The target is a bacterial 8-oxo-dGTP diphosphatase.

Target sequence: MRSVRVSAAVIRDGDKILAAERGYGEYRGFWEFPGGKREEGESGEDAIIREIKEELGVTIETDGFIATIEHDYPDFHLIMDCYYAHVVEGVIKANEHMALRWISVDEIEGLEWLPADWKVLPFVREKAMHLEDSELNSEHIQKR

Starting antibody Fv: VH: QITLKESGPTLVKPTQTLTLTCTVSGFSLPEGAVHWIRQPPGKALEWLGVINSIGKPFYNAAFMSRLTITKDNSKNQVVLTMNNMDPVDTATYYCARLNQAHGSLAYWGQGTLVTVSS VL: DIQMTQSPSSLSASVGDRVTITCKASQDVMDGLAWYQQKPGKAPKLLIYDASSRHTGVPDRFSGSGYGTDFTFTISSLQPEDIATYFCQQNRMESITFGQGTKLEIK

Here is the predicted structure of the unmutated complex.
Amino acid sequence: MRSVRVSAAVIRDGDKILAAERGYGEYRGFWEFPGGKREEGESGEDAIIREIKEELGVTIETDGFIATIEHDYPDFHLIMDCYYAHVVEGVIKANEHMALRWISVDEIEGLEWLPADWKVLPFVREKAMHLEDSELNSEHIQKR
Amino acid sequence: QITLKESGPTLVKPTQTLTLTCTVSGFSLPEGAVHWIRQPPGKALEWLGVINSIGKPFYNAAFMSRLTITKDNSKNQVVLTMNNMDPVDTATYYCARLNQAHGSLAYWGQGTLVTVSS
Amino acid sequence: DIQMTQSPSSLSASVGDRVTITCKASQDVMDGLAWYQQKPGKAPKLLIYDASSRHTGVPDRFSGSGYGTDFTFTISSLQPEDIATYFCQQNRMESITFGQGTKLEIK
């Protein structure tokens, strides 16, 4: 089975994160964190910055690595490197996606996520809990 | 090993409703979307719509007022219904599936010619 | 809808010739462009995906290039079995759309 390596961004604005609804392909109508394939010789962070500019029309900065998510789809193996990010320039536009939504942590499970993107949700929820508890206790921050 | 096969009437009268069935094998319908495409004789292919793996359909806007796509996962069947047929709807109708790694239509049925005439 | 325009609409060439067909998209589709071969009475056969990648089992003489709106499909040395209609297809935005096709004949 061939592997496909992608990068994805959990873009934050305050307590909200950006979810995007796919408008084409096999998973049209499913929700994802925006991103795309890495190019040969490209770092995961460079890939996500490039992809977000293409898909959303904005410049982001990454705010840390979340996790690498692996998932077996019927025809390929996905390797997805996930990063927190925020917008530094521009106004978000849906250049590729059918819809965009800013959602709170409480709204996460109300969307029909792609199977791999479901695996990101526990990390997002855990981060929200740790931000409330202590910004002064950095060793308590957990990655999953 | 993935196969799709269209079945249904080959002749339909104007104003009647067309119903075509796509029977799939080599994958299950909860694992993959199925597309419907048609080709009028001597003309370009026209995408009609898709039903995704969780059963949500999306239609070409030019046809959506007349078009319904449904599926029965237990029968491995996807059904196209097109109302109010007209002679301009005479075409070969295909069901097809993407290769999920790259998103291009790699698996096609053999097609079925539907003629709309009095 | 994104309009796909192919040139030429028909083409006649000799065995061994290099054949080039172009496809223009009315909007940026990035690399979301595929090429198909269709013989009379048969379903389309995928040749090229992602603008330039050959599908499994497709001979080396078939190739594609381009990005954005301008795409090229090439047969490097035409063979007798290549008689067919060739067409492009974009899969990036809204509805899938297909080019009108290029009918290729052998002299």

All structures and binding effects here are computed rather than measured, so they may be mistaken.

The H:F58L change is predicted to compromise affinity for the target. (H: and L: mark the antibody's heavy and light chains, each numbered sequentially; residues without a prefix are the target's.) In CDR-H2, H:Phe58 lies against Arg28, Gly29 and Met98. With leucine there, the antibody cannot be placed reliably, so we can only infer that a smaller, branched side chain is a poor substitute for the flat ring. The starting sequence remains the working design.

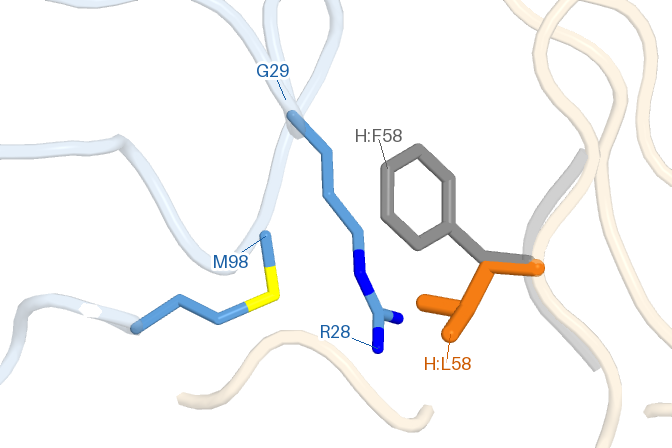
H:F58L laid onto the earlier pose near Arg28, Gly29 and Met98, with the old side chain gray, the new one orange and target residues blue. Throughout, dashed lines are the polar contacts of just the one model drawn; the text follows the consensus of the predictions, so the two can differ.

For the variant carrying L:M93Y, predicted association is disfavored relative to the working design. L:Met93, in CDR-L3, has no consistent target contact to lose, and the tyrosine variant yields no trustworthy complex. The ring may be hard to accommodate, but the contacts cannot tell us. Methionine stays.

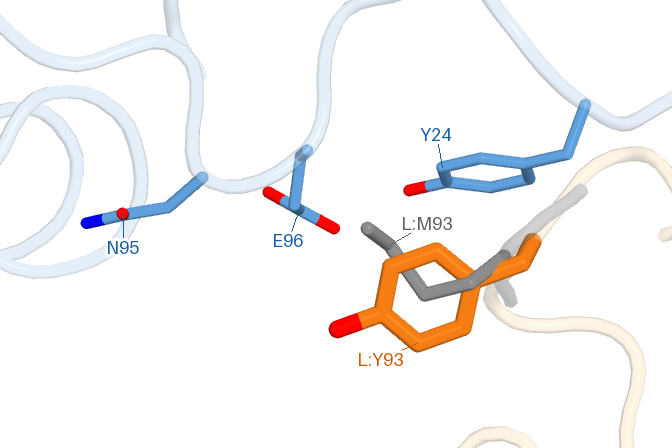
L:M93Y laid onto the earlier pose near Tyr24, Asn95 and Glu96.

L:M30R makes the antibody bind better in the model. In CDR-L1, H-bonding and charge replace a simple packing contact: L:Met30 rests against Glu96, whereas arginine forms salt bridges with Glu96 and Glu54 and also lies against the latter. L:Arg92 loses its own bridge to Glu96, but a positive charge within reach of this acidic patch seems worth the trade. The change is carried forward.

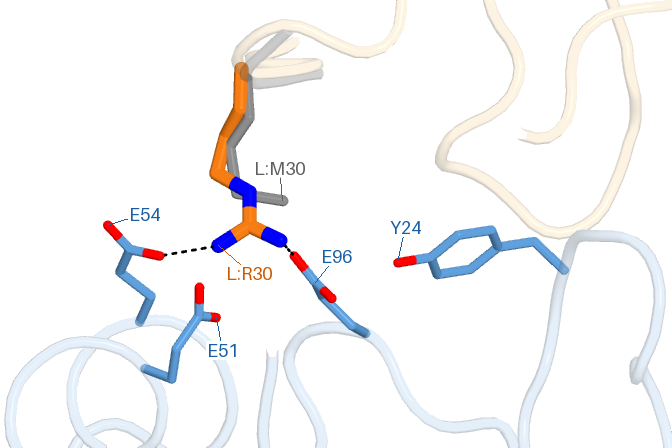
L:M30R with Tyr24, Glu51, Glu54 and Glu96.

Predicted binding under H:A33H is severely impaired. H:Ala33, in CDR-H1, hydrogen bonds to Glu26 through its backbone, and the histidine variant has no dependable pose to inspect. Such a close backbone approach may leave little room for a larger side chain. Alanine is retained.

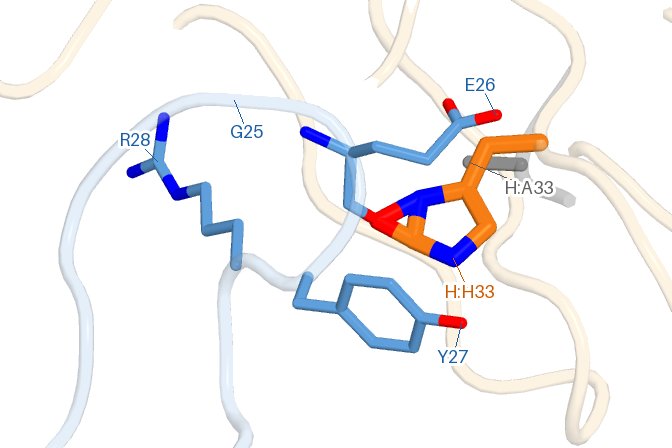
H:A33H with Gly25, Glu26, Tyr27 and Arg28.

The thing to know about H:G32Y is that it greatly strengthens the computed interaction. H:Gly32, also in CDR-H1, only grazes Glu26. Tyrosine settles against Pro74 and Asp75 and hydrogen bonds to Asp75, plausibly because it offers both a ring for the proline and a polar group for the carboxylate. Elsewhere, L:Arg30 gains a salt bridge to Glu51 and L:Arg92 comes to rest on Glu96. The tyrosine joins the working design.

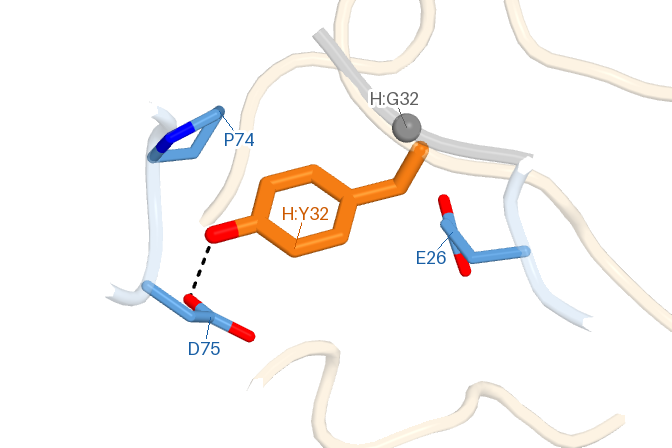
H:G32Y with Glu26, Pro74 and Asp75.

The L:R92Y change is expected to leave affinity about where it is. In the working design, L:Arg92 of CDR-L3 touches Tyr24 and Glu96 and is again salt-bridged to Glu96. Tyrosine contacts Glu96 and hydrogen bonds to it, while L:Tyr67 loses a hydrogen bond to Glu54. The charge at this position appears dispensable, but the change is not kept.

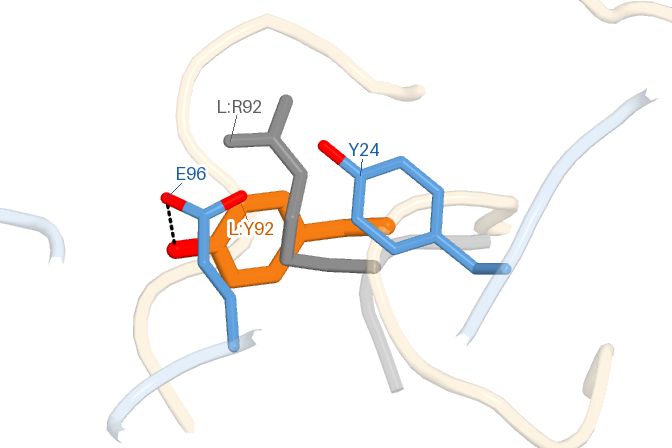
L:R92Y with Tyr24 and Glu96.

With L:R92I, modelled association is on par with the working design. Isoleucine keeps the Tyr24 contact but gives up Glu96, and the bond from L:Tyr67 to Glu54 again disappears. Basic, aromatic and aliphatic side chains therefore seem to serve similarly here. Arginine stays.

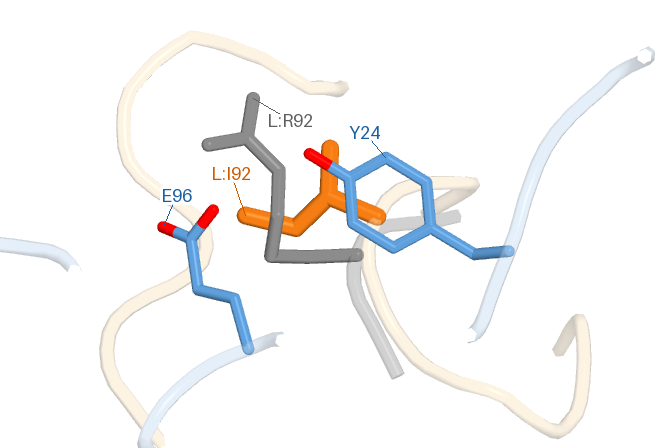
L:R92I with Tyr24 and Glu96.

H:F58E makes the antibody a worse predicted binder. Glutamate stays against Arg28 and forms a salt bridge with it, but abandons the ring's contacts with Gly29 and Met98. In the same loop, H:Ile54 leaves Glu112 and H:Lys56 loses its bridge to Glu21. The new charge pair apparently cannot repay those losses, and the variant is set aside.

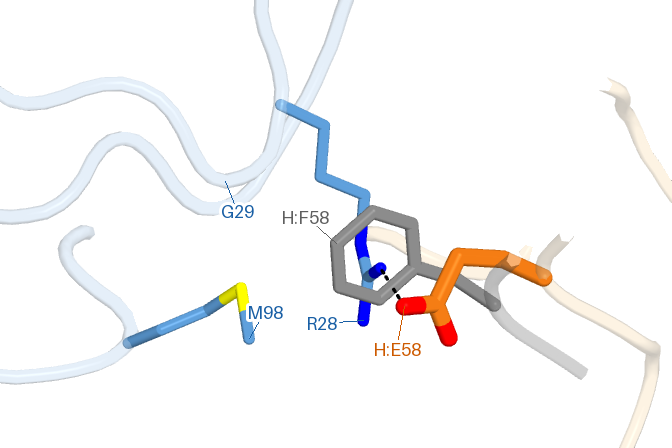
H:F58E with Arg28, Gly29 and Met98.

Under H:F58G, computed binding is impaired. Glycine scarcely reaches Arg28, and although H:Lys56 picks up Gly29, L:Tyr67 loses its bond to Glu54 and L:Arg92 comes off Tyr24. Taken with leucine and glutamate, this suggests that the patch favors a broad aromatic face. H:Phe58 is retained.

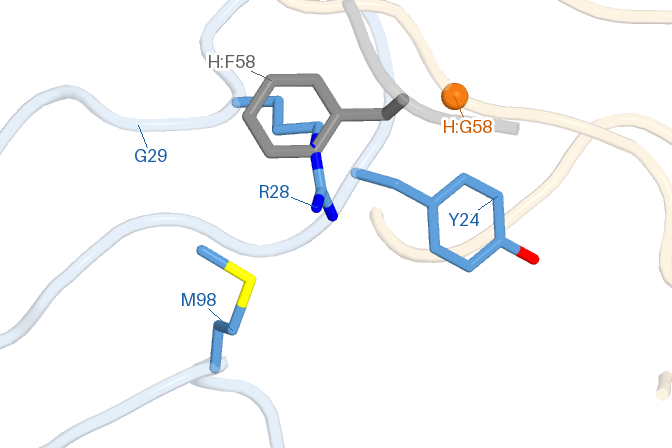
H:F58G with Tyr24, Arg28, Gly29 and Met98.

L:M93L leaves the predicted strength of the interaction essentially alone. L:Met93 now brushes Gly23, Tyr24 and Asn95, whereas leucine sits against Glu96. Its neighbor L:Glu94 loses a backbone hydrogen bond to Arg28, so gain and loss may cancel. The working design keeps methionine.

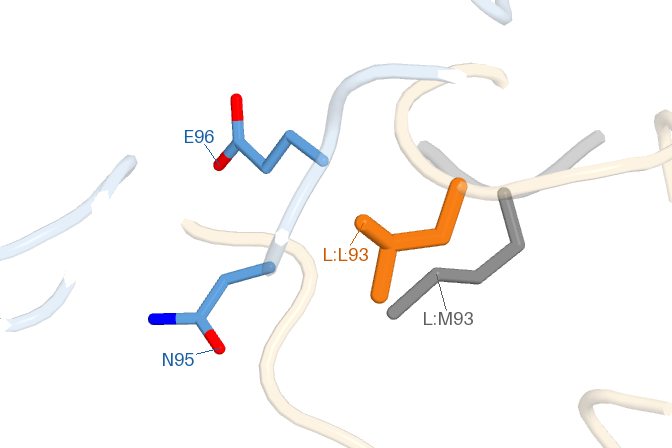
L:M93L with Asn95 and Glu96.

The H:A101F change boosts predicted affinity. In CDR-H3, H:Ala101 already meets Arg2 and Phe76, and phenylalanine holds both while extending to Val4. The likely benefit is fuller coverage of the nonpolar surface formed by the strand residues Val4 and Phe76, which a methyl group cannot span. This change is carried forward.

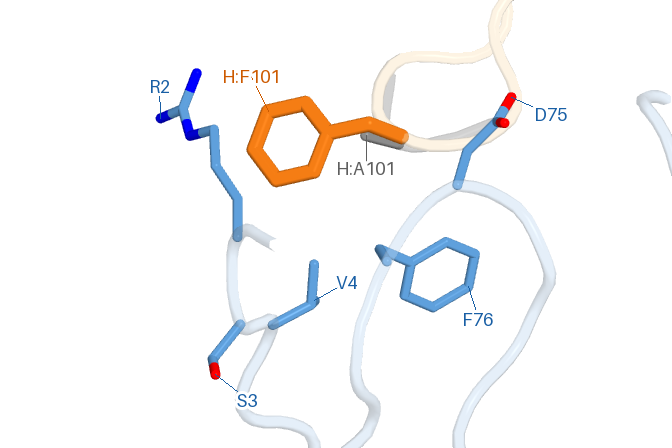
H:A101F with Arg2, Ser3, Val4, Asp75 and Phe76.

For the variant carrying H:G103D, computed association is favored over the working design. H:Gly103 of CDR-H3 makes no lasting target contact, while aspartate lies against Gly25 and hydrogen bonds to the backbone of Glu26. An acid beside a glutamate looks unpromising, but its partner is the main chain, where an amide can donate to a carboxylate. That seems to outweigh the loss of the H:Gln100 hydrogen bond to Glu26, and the aspartate is adopted.

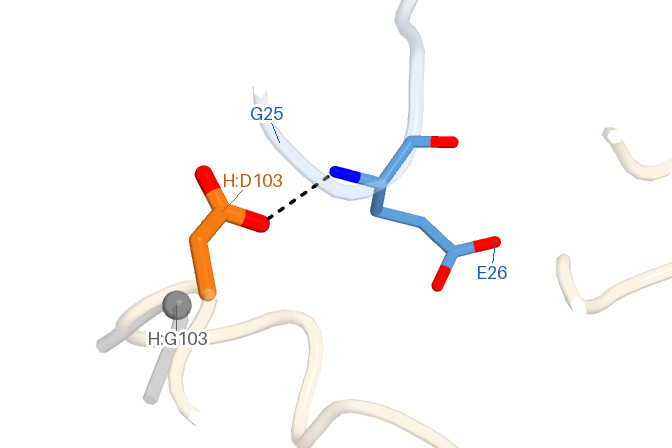
H:G103D with Gly25 and Glu26.

With H:N99M, the antibody is expected to bind much as before. Asparagine and methionine alike only skim Asp75 from this CDR-H3 position. The neighbors do rearrange: H:Gln100 gains a hydrogen bond to the Asp75 backbone, H:His102 gains one to Arg2, and H:Phe101 trades Arg2 for Lys37. With no evident net benefit, asparagine stays.

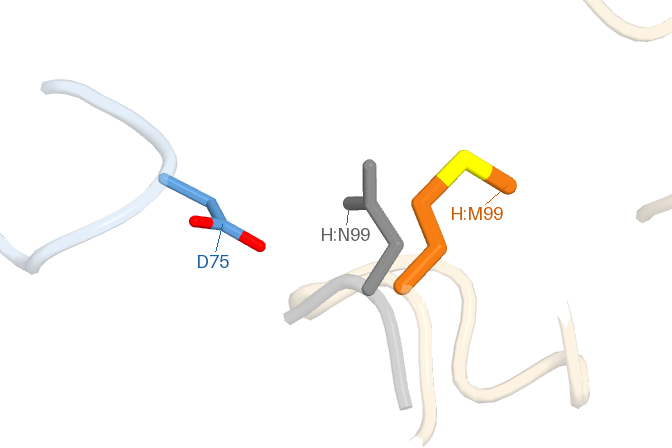
H:N99M with Asp75.

Under H:A33H, now made on the current working design, predicted binding is sharply impaired. This time there is a pose to read. Histidine keeps alanine's backbone bond to Glu26, presses against Glu26 and Tyr27, and hydrogen bonds to their backbones. These added contacts do not explain the result, though crowding or the cost of burying a polar ring would fit both histidine variants. Alanine remains.

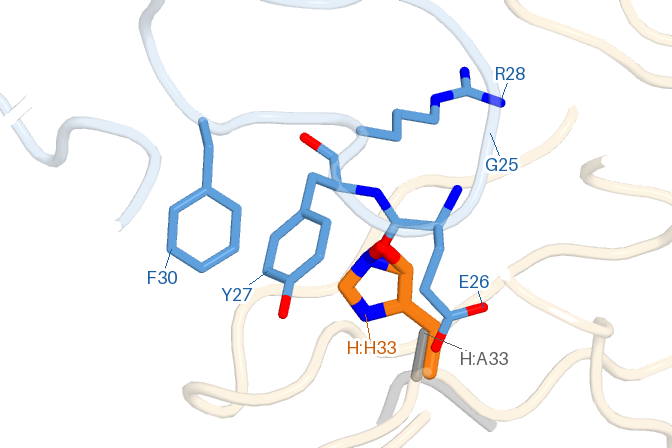
H:A33H with Gly25, Glu26, Tyr27, Arg28 and Phe30.

L:S95N has little effect on the modelled interaction. Neither serine nor asparagine engages the target consistently from this CDR-L3 position, so an even exchange of small polar residues is unsurprising. The change is not kept.

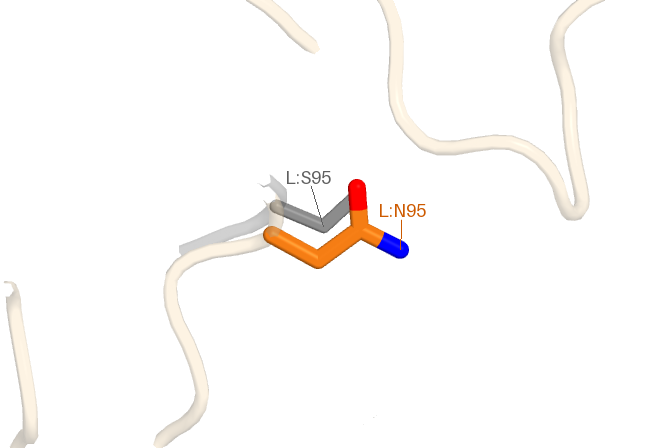
L:S95N, with no target residue near enough to draw.

The L:M93Q change is predicted to preserve affinity. Glutamine, like the methionine it replaces, makes only glancing contact with Gly23 and Tyr24. Alongside leucine and tyrosine, it suggests a position that tolerates medium-sized side chains of either polarity better than a bulky ring. Methionine stays.

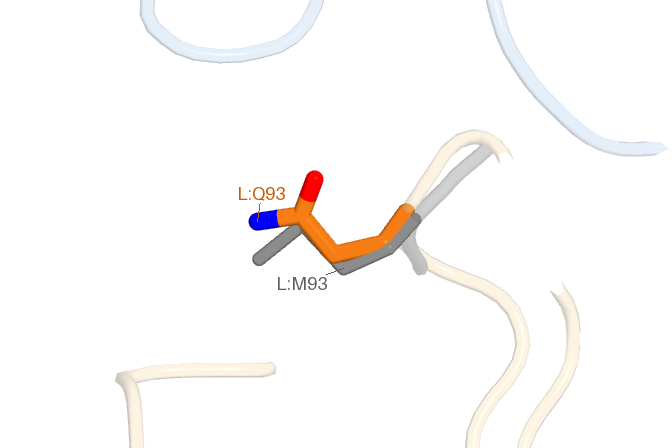
L:M93Q, with no target residue near enough to draw.

Computed binding under L:Y49W is preserved. The framework residue L:Tyr49 hydrogen bonds to Arg2, whereas tryptophan lacks the hydroxyl and hardly meets that arginine. The bond seems to contribute little, and the working design is unchanged.

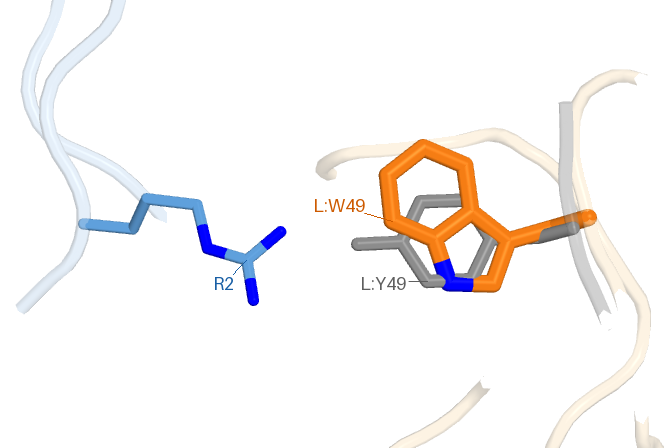
L:Y49W with Arg2.

The best design overall combines L:M30R, H:G32Y, H:A101F and H:G103D. It is predicted to bind far better than the start, with a confidently modelled interface.

Final sequence: VH: QITLKESGPTLVKPTQTLTLTCTVSGFSLPEYAVHWIRQPPGKALEWLGVINSIGKPFYNAAFMSRLTITKDNSKNQVVLTMNNMDPVDTATYYCARLNQFHDSLAYWGQGTLVTVSS VL: DIQMTQSPSSLSASVGDRVTITCKASQDVRDGLAWYQQKPGKAPKLLIYDASSRHTGVPDRFSGSGYGTDFTFTISSLQPEDIATYFCQQNRMESITFGQGTKLEIK

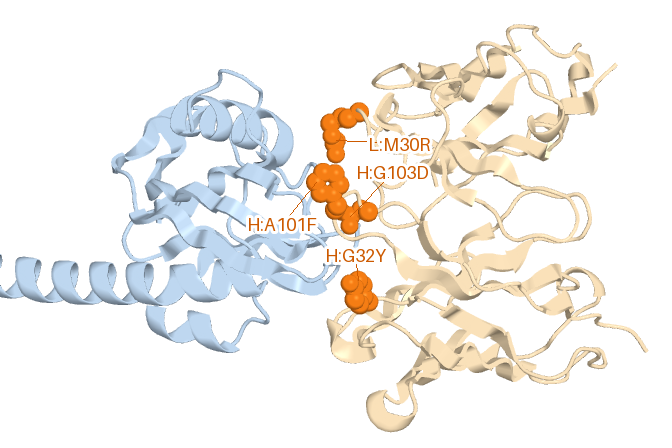
The whole final complex, with the target pale blue, the antibody pale orange and side chains that differ from the start as orange spheres.

Against this target, the predictions favor an interface carried mainly by the heavy chain, gripping the stretch from Tyr24 to Phe30 and the neighboring Pro74 to Phe76. They favor aromatic side chains where there is surface to cover: H:Tyr32 on Pro74 and Asp75, which gives the largest gain, H:Phe101 on Arg2, Val4 and Phe76, and H:Phe58 on Arg28, Gly29 and Met98.

Charged residues are favored where they add a partner without displacing a well-seated ring. H:Asp103 takes the Glu26 backbone, and L:Arg30 faces the acidic patch, with Glu96 the salt bridge that persists in the final model. The bridges from H:Lys56 to Glu21 and H:Arg97 to Asp75 persist too, though no variant changes those residues.

The predictions argue for keeping H:Ala33 small, and against histidine there, tyrosine in place of L:Met93, or giving up the H:Phe58 ring, even for a salt bridge. The changes tried at L:Tyr49, L:Arg92, L:Ser95 and H:Asn99 make little predicted difference, so those positions appear to offer some latitude.